Mutating a nanobody against a bacterial heavy-metal-associated domain

The nanobody covered two helical stretches and neighbouring loops of its target, a bacterial heavy-metal-associated domain-containing protein. This surface mixed hydrophobic side chains with acidic and basic ones.

Target sequence: MAKVTFNIPDISCGHCEQTIIKALQPLDGVRKVTVDIPSKQAEVDYDDTRITVERMKEVLTGADYPAISVQPGPRENSLSSRVAGRSCCGA

Starting nanobody: EVQLVESGGGLVQPGGSLRLSCAASGRTFFVYNMGWFRQAPGQEREFVALIEAFEGSTDYSDSAKGRFTISRDNAKNTVYLQMNSLKPEDTGVYFCAAERPKRPGEYYWGQGTQVTVSS

Backbone model:
Amino acid sequence: MAKVTFNIPDISCGHCEQTIIKALQPLDGVRKVTVDIPSKQAEVDYDDTRITVERMKEVLTGADYPAISVQPGPRENSLSSRVAGRSCCGA
Amino acid sequence: EVQLVESGGGLVQPGGSLRLSCAASGRTFFVYNMGWFRQAPGQEREFVALIEAFEGSTDYSDSAKGRFTISRDNAKNTVYLQMNSLKPEDTGVYFCAAERPKRPGEYYWGQGTQVTVSS
Repeated sequence: MAKVTFNIPDISCGHCEQTIIKALQPLDGVRKVTVDIPSKQAEVDYDDTRITVERMKEVLTGADYPAISVQPGPRENSLSSRVAGRSCCGA
Repeated sequence: EVQLVESGGGLVQPGGSLRLSCAASGRTFFVYNMGWFRQAPGQEREFVALIEAFEGSTDYSDSAKGRFTISRDNAKNTVYLQMNSLKPEDTGVYFCAAERPKRPGEYYWGQGTQVTVSS
């Protein structure tokens, strides 16, 4: 089992969250998808024997939410992180 | 971006049937809500049918309900429109459409296939 975090700058609202979840969750090998709107990240628990990070990136791009970067495992809080920005979408 | 190629159009008599097909490029077909629109000469493009990407829920225009059936085959990257009980007012160019997941109501379009319903 593996975990990956995608940085997806186009995340802005609950529609974005639902679109990303609906695109990734049905993929064989994807166990759990969590979207954090303020940080513009999607965290995915997956089986790396069934699906690759590259395939998940391809699917995200097809759904109009391309990832600009990828991080293995969950992103822990960090003192060096950029200041958390607020989503521009409605909220 | 997805590329869409329609086929199956032609000339048919009133009361007849046609099955339109739309082949889509790429490996992410399954994320798109897929639809059919049509355009008669001198008219704006109008909605005919839509099938949702994941749950497969269908929606039809009033003129299509009961006569047309939209379906999809994700293994073949294909969406279909079965058109029954065709009428002359169904004549037009039928366009396959892939709804942008990020921007509902915006579509990638095929080039269209001509359907003519005439005696």

All structures and binding effects here were computed, and would need experiments to confirm them. Numbering is sequential along each chain, not by an antibody scheme. Each variant carried one nanobody mutation and was compared with the parent sequence, the best design up to that point.

1. Y32F removed the hydroxyl from Tyr32 in CDR1, which hydrogen-bonded to the backbone of target Gly62. With this mutation, the complex was predicted to be far less stable. No reliable binding pose emerged, suggesting that the parent relied on the hydroxyl.

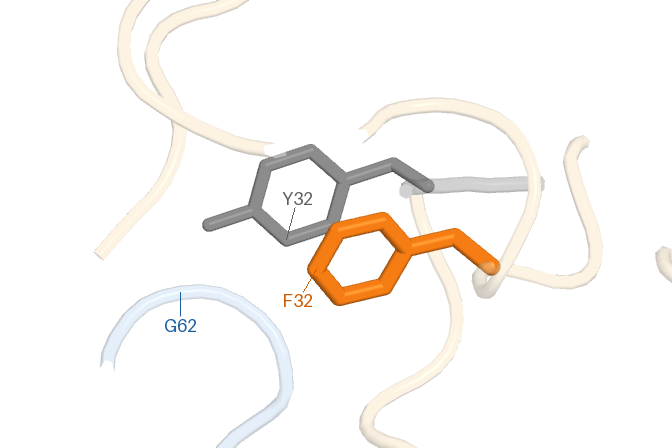
Y32F beside target Gly62, with the old side chain gray, the new one orange and target residues blue. Each close-up shows one of several predicted models, with close polar atoms joined by dashes; the text goes by what most predictions agree on, which may be fewer bonds.

2. P101Y replaced Pro101 in CDR3, which lay against target Ala63 and made a backbone hydrogen bond to target His15. The change sharply decreased predicted affinity. The variant could not be placed with confidence, perhaps because the loop had lost proline's backbone constraint.

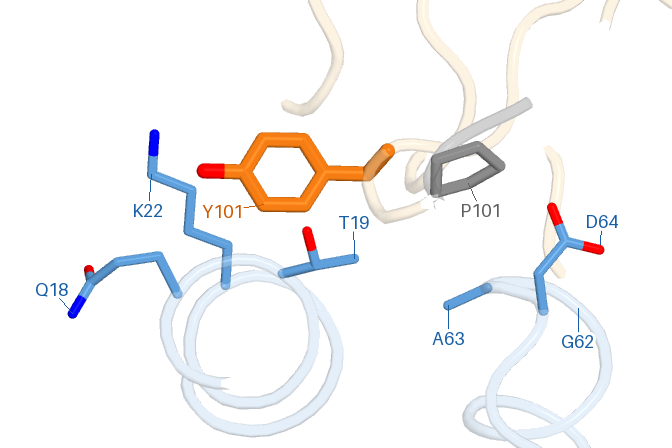
P101Y laid onto the parent pose, near target Thr19, Ala63 and Asp64.

3. P101F put a purely hydrophobic ring at the same contact with target Ala63. On this prediction, binding would be much weaker. The pose was again uncertain, so tyrosine's hydroxyl was unlikely to have been the only problem.

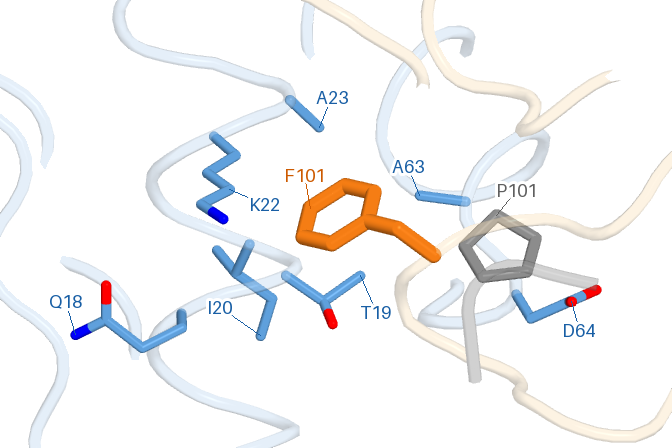
P101F laid onto the parent pose, near target Thr19, Ala23 and Ala63.

4. V31N altered Val31 in CDR1, which only grazed target Ala23, Val59, Gly62 and Ala63. The modelled complex was far less stable and had no dependable geometry. Such light contacts hardly explained this, though a polar amide may have suited the nonpolar patch poorly.

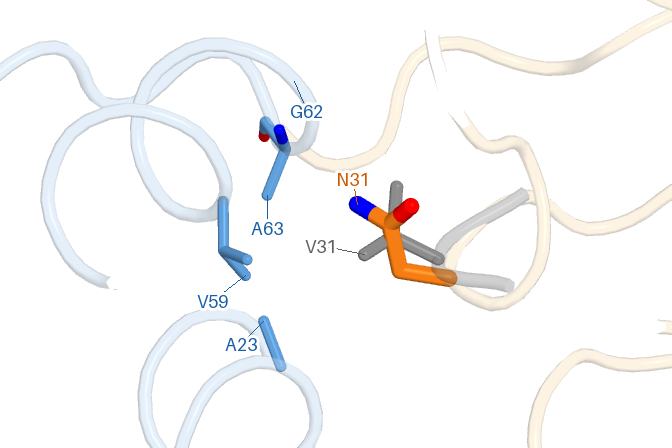
V31N laid onto the parent pose, with target Ala23, Val59, Gly62 and Ala63.

5. Y32V put a short, branched side chain in place of the tyrosine bonded to target Gly62. Predicted affinity fell steeply, and no convincing pose was found. Like phenylalanine, valine had no hydroxyl to offer the target's backbone, a plausible common cause.

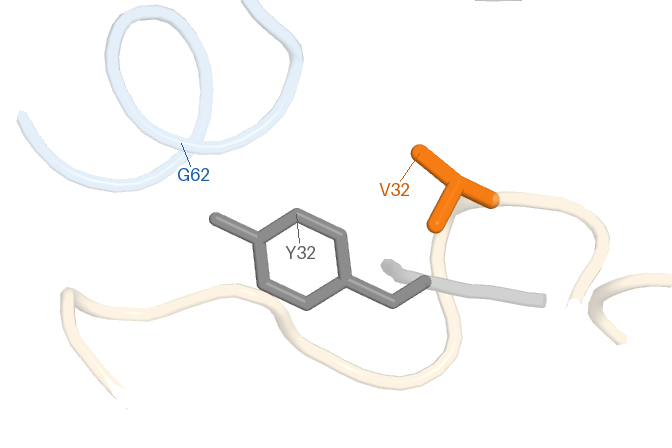
Y32V beside target Gly62.

6. P101R introduced a long, positive side chain where proline had met target Ala63 and His15. Binding was expected to be much weaker. The arrangement remained unresolved; apparently the nearby acidic target Asp64 could not make up for losing proline.

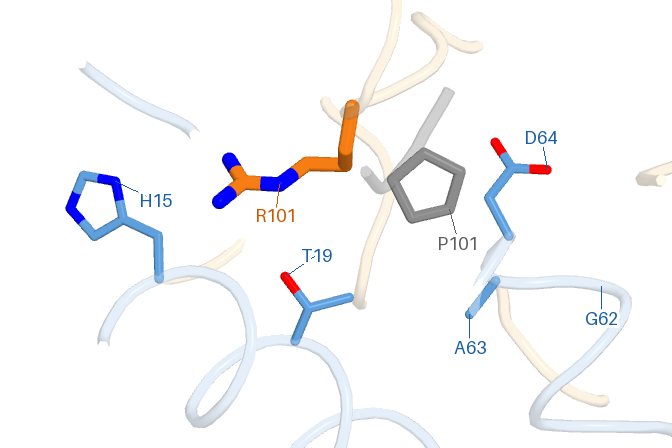
P101R with target His15, Ala63 and Asp64.

7. R27H changed Arg27 in CDR1, which formed a salt bridge with target Glu58. It also packed against target Arg55, despite their like charges, and made a backbone hydrogen bond to it. The computed complex was far less stable, with no trustworthy pose. Histidine, shorter and mostly neutral, probably could not sustain the salt bridge.

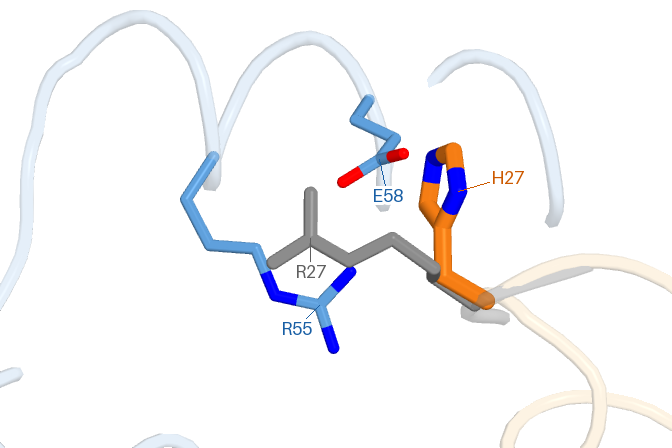
R27H laid onto the parent pose, with target Arg55 and Glu58.

8. P104D replaced Pro104 in CDR3, which rested against target His15. The mutation greatly reduced predicted affinity and left the pose in doubt. Aspartate may have loosened the loop or brought an unwelcome negative charge toward the target's acidic loops.

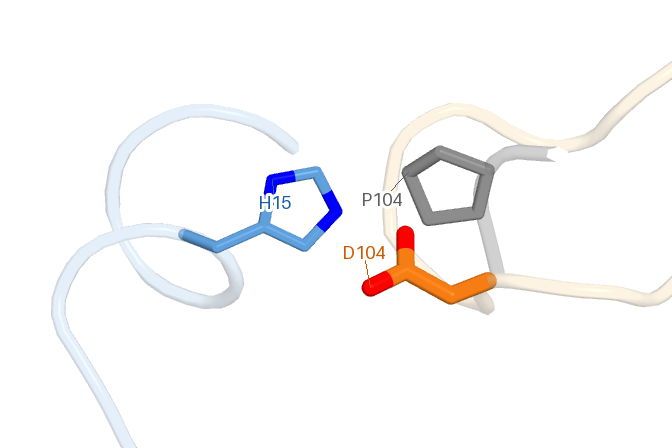
P104D laid onto the parent pose, beside target His15.

9. P101A placed a small methyl group at proline's contact with target Ala63. On this prediction, binding would be far weaker. Even this compact residue gave no reliable pose, which argued against bulk as the sole difficulty at this position.

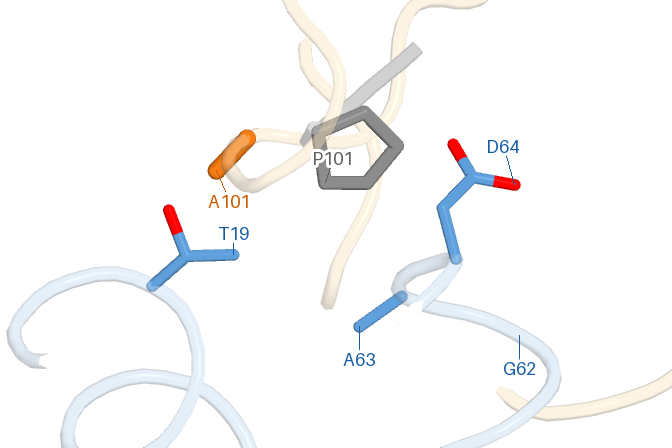
P101A laid onto the parent pose, near target Thr19, Ala63 and Asp64.

10. F30W enlarged Phe30 in CDR1, which packed against target Leu27 and Val59. The complex was predicted to be much less stable. Its geometry was uncertain, and the larger indole may not have fitted where the phenyl ring had.

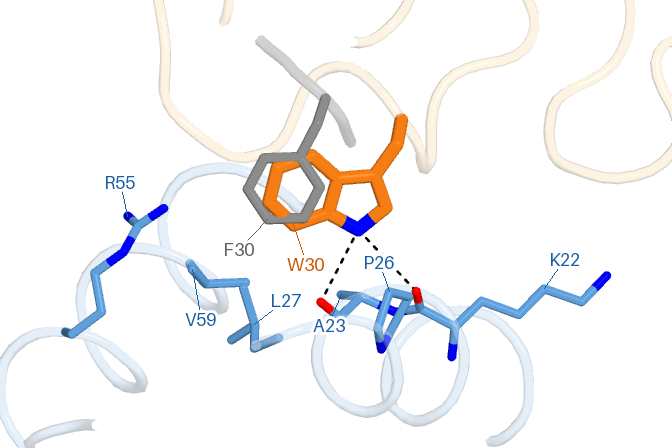
F30W near target Ala23, Leu27 and Val59.

11. P101S substituted a small polar residue for the proline next to target Ala63. Computed affinity dropped heavily, again without a credible pose. Aromatic, charged and small replacements had all fared alike, pointing to a need for proline's ring and the loop shape it imposed.

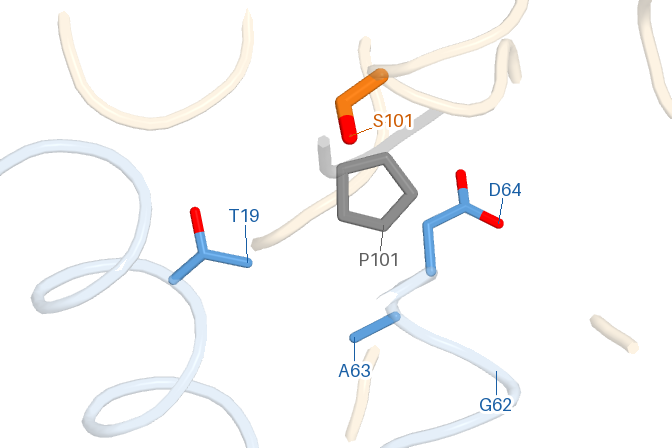
P101S near target Thr19, Ala63 and Asp64.

12. F30M exchanged the ring lying on target Leu27 and Val59 for a flexible hydrophobic chain. Binding was expected to be far weaker, and the nanobody could not be positioned reliably. Hydrophobicity alone seemed insufficient without the shape of a phenyl ring.

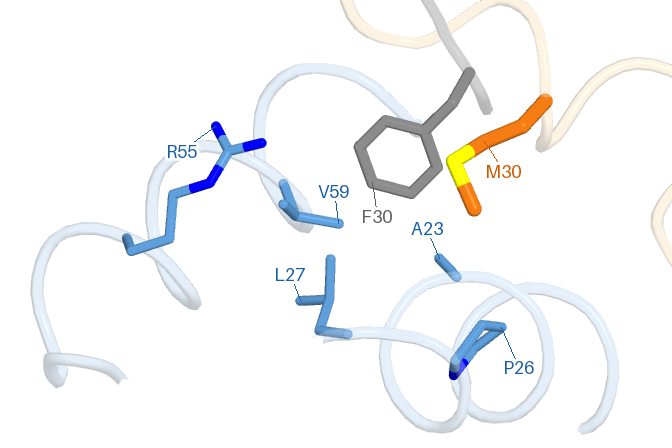
F30M near target Ala23, Leu27 and Val59.

13. R27N put a short, neutral amide in place of the arginine that touched target Arg55 and paired with Glu58. The modelled complex was much less stable and lacked a well-defined pose. As with histidine, losing the salt bridge and arginine's reach probably outweighed any relief from repulsion by target Arg55.

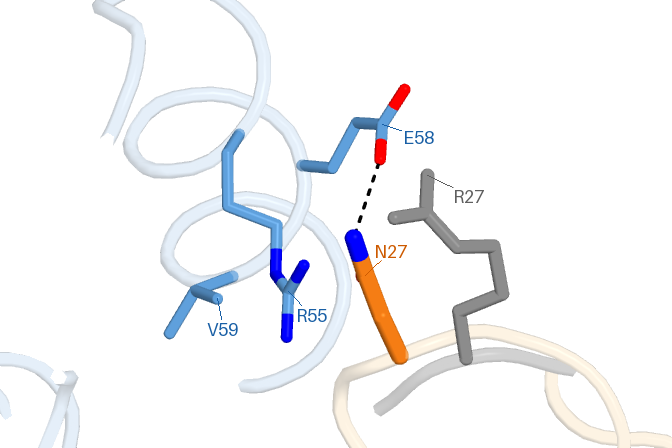
R27N with target Arg55, Glu58 and Val59.

14. K102R changed Lys102 in CDR3, which packed against target Asp10, Asp64 and Tyr65 and formed a salt bridge with Asp10. The mutation greatly increased predicted affinity, and this variant became the parent sequence. Arg102 kept those contacts, adding a salt bridge to target Asp64 and a hydrogen bond to its backbone. The broad guanidinium group, with more hydrogen-bond donors than lysine's amine, probably allowed it to engage both aspartates at once.

Elsewhere, nanobody Val31 settled against target Ala63. Nanobody Tyr32 lost its hydrogen bond to target Gly62, nanobody Phe54 its contact with target Pro26, and nanobody Arg100 its salt bridge with target Asp64. The Tyr32 bond was thus apparently dispensable in this new arrangement.

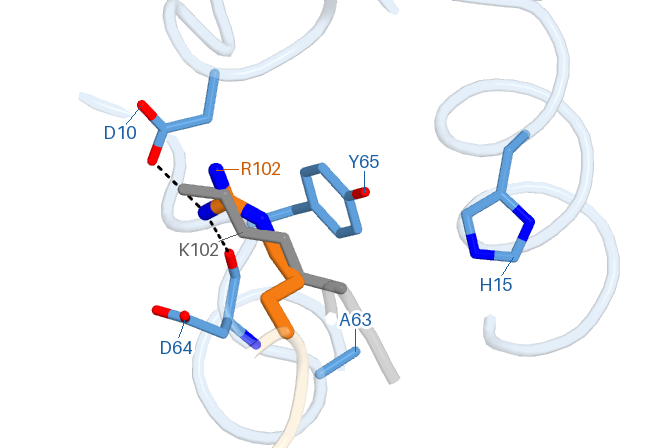
K102R with target Asp10, Asp64 and Tyr65.

15. F30V, made on the K102R parent, shortened the side chain that now touched target Ala23, Leu27 and Val59. On this prediction, binding would be much weaker. No dependable pose emerged. Valine probably covered too little of the patch, consistent with the shape preference suggested by tryptophan and methionine.

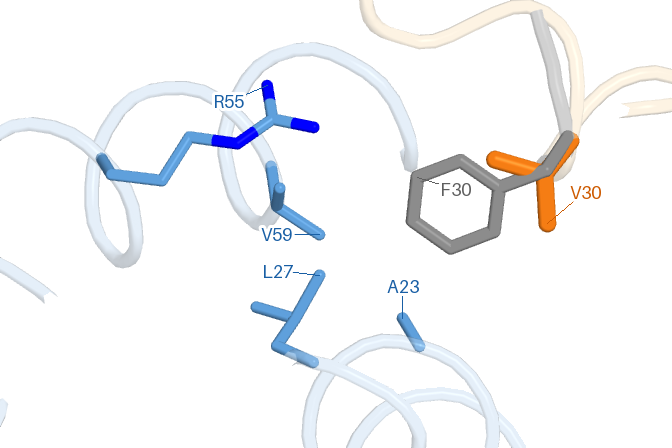
F30V laid onto the parent pose, with target Ala23, Leu27 and Val59.

16. F54V replaced Phe54 in CDR2, whose ring lay against target Lys22 and Ala23. The complex was predicted to be far less stable, and its pose was doubtful. Valine likely lacked the reach and flat face needed to cover this part of the helix.

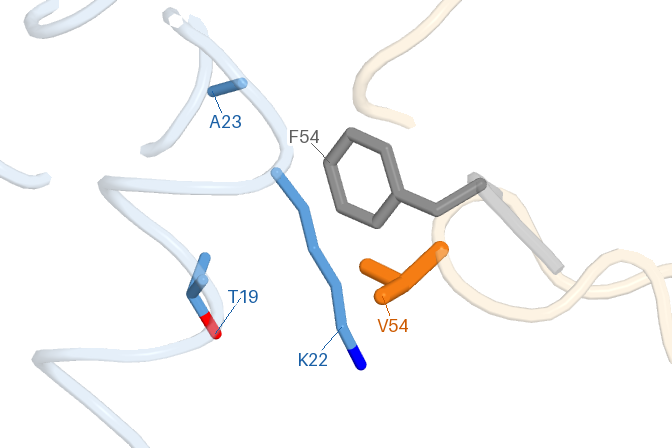
F54V laid onto the parent pose, with target Thr19, Lys22 and Ala23.

17. F54Y added a hydroxyl to the same ring on target Lys22 and Ala23. The change increased predicted affinity and was carried forward. Tyr54 retained both packing contacts, which, set against the valine result, suggested that an aromatic ring mattered here. No hydrogen bond from the hydroxyl was identified, so its contacts did not explain the gain.

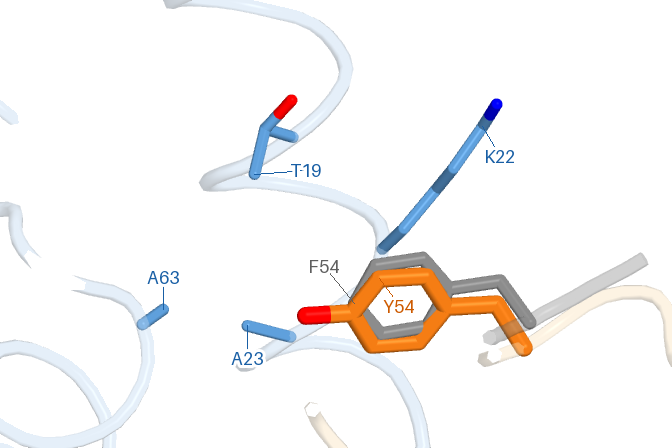
F54Y with target Thr19, Lys22, Ala23 and Ala63.

The best design overall was F54Y/K102R, predicted to bind far better than the starting nanobody and with a confidently modelled interface.

Final nanobody: EVQLVESGGGLVQPGGSLRLSCAASGRTFFVYNMGWFRQAPGQEREFVALIEAYEGSTDYSDSAKGRFTISRDNAKNTVYLQMNSLKPEDTGVYFCAAERPRRPGEYYWGQGTQVTVSS

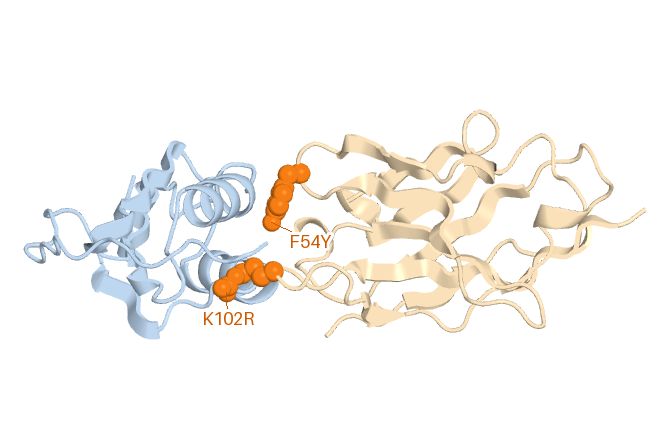
The final complex, with the target pale blue, the nanobody pale orange and the F54Y/K102R side chains as orange spheres.

The predictions favored positive charges facing the target's acidic sites and closely fitting rings over its helices. Nanobody position 102 did best with arginine, spanning target Asp10 and Asp64, while Arg27 paired with target Glu58. Position 30 favored phenylalanine against target Ala23, Leu27 and Val59. Position 54 favored an aromatic ring, preferably tyrosine, against target Lys22 and Ala23. In the final model, nanobody Glu55 also formed a salt bridge with target Lys22, and nanobody Thr28 packed against target Glu58, Val59 and Gly62, though neither nanobody position was varied.

The predictions also favored keeping nanobody Pro101 and Val31 beside target Ala63, along with Pro104 and Tyr32, although these were tested only in the starting design and Tyr32 later lost its hydrogen bond. They argued against exchanging either CDR3 proline, reshaping Phe30, shrinking the ring at position 54, removing the charge at position 27 or making position 31 polar.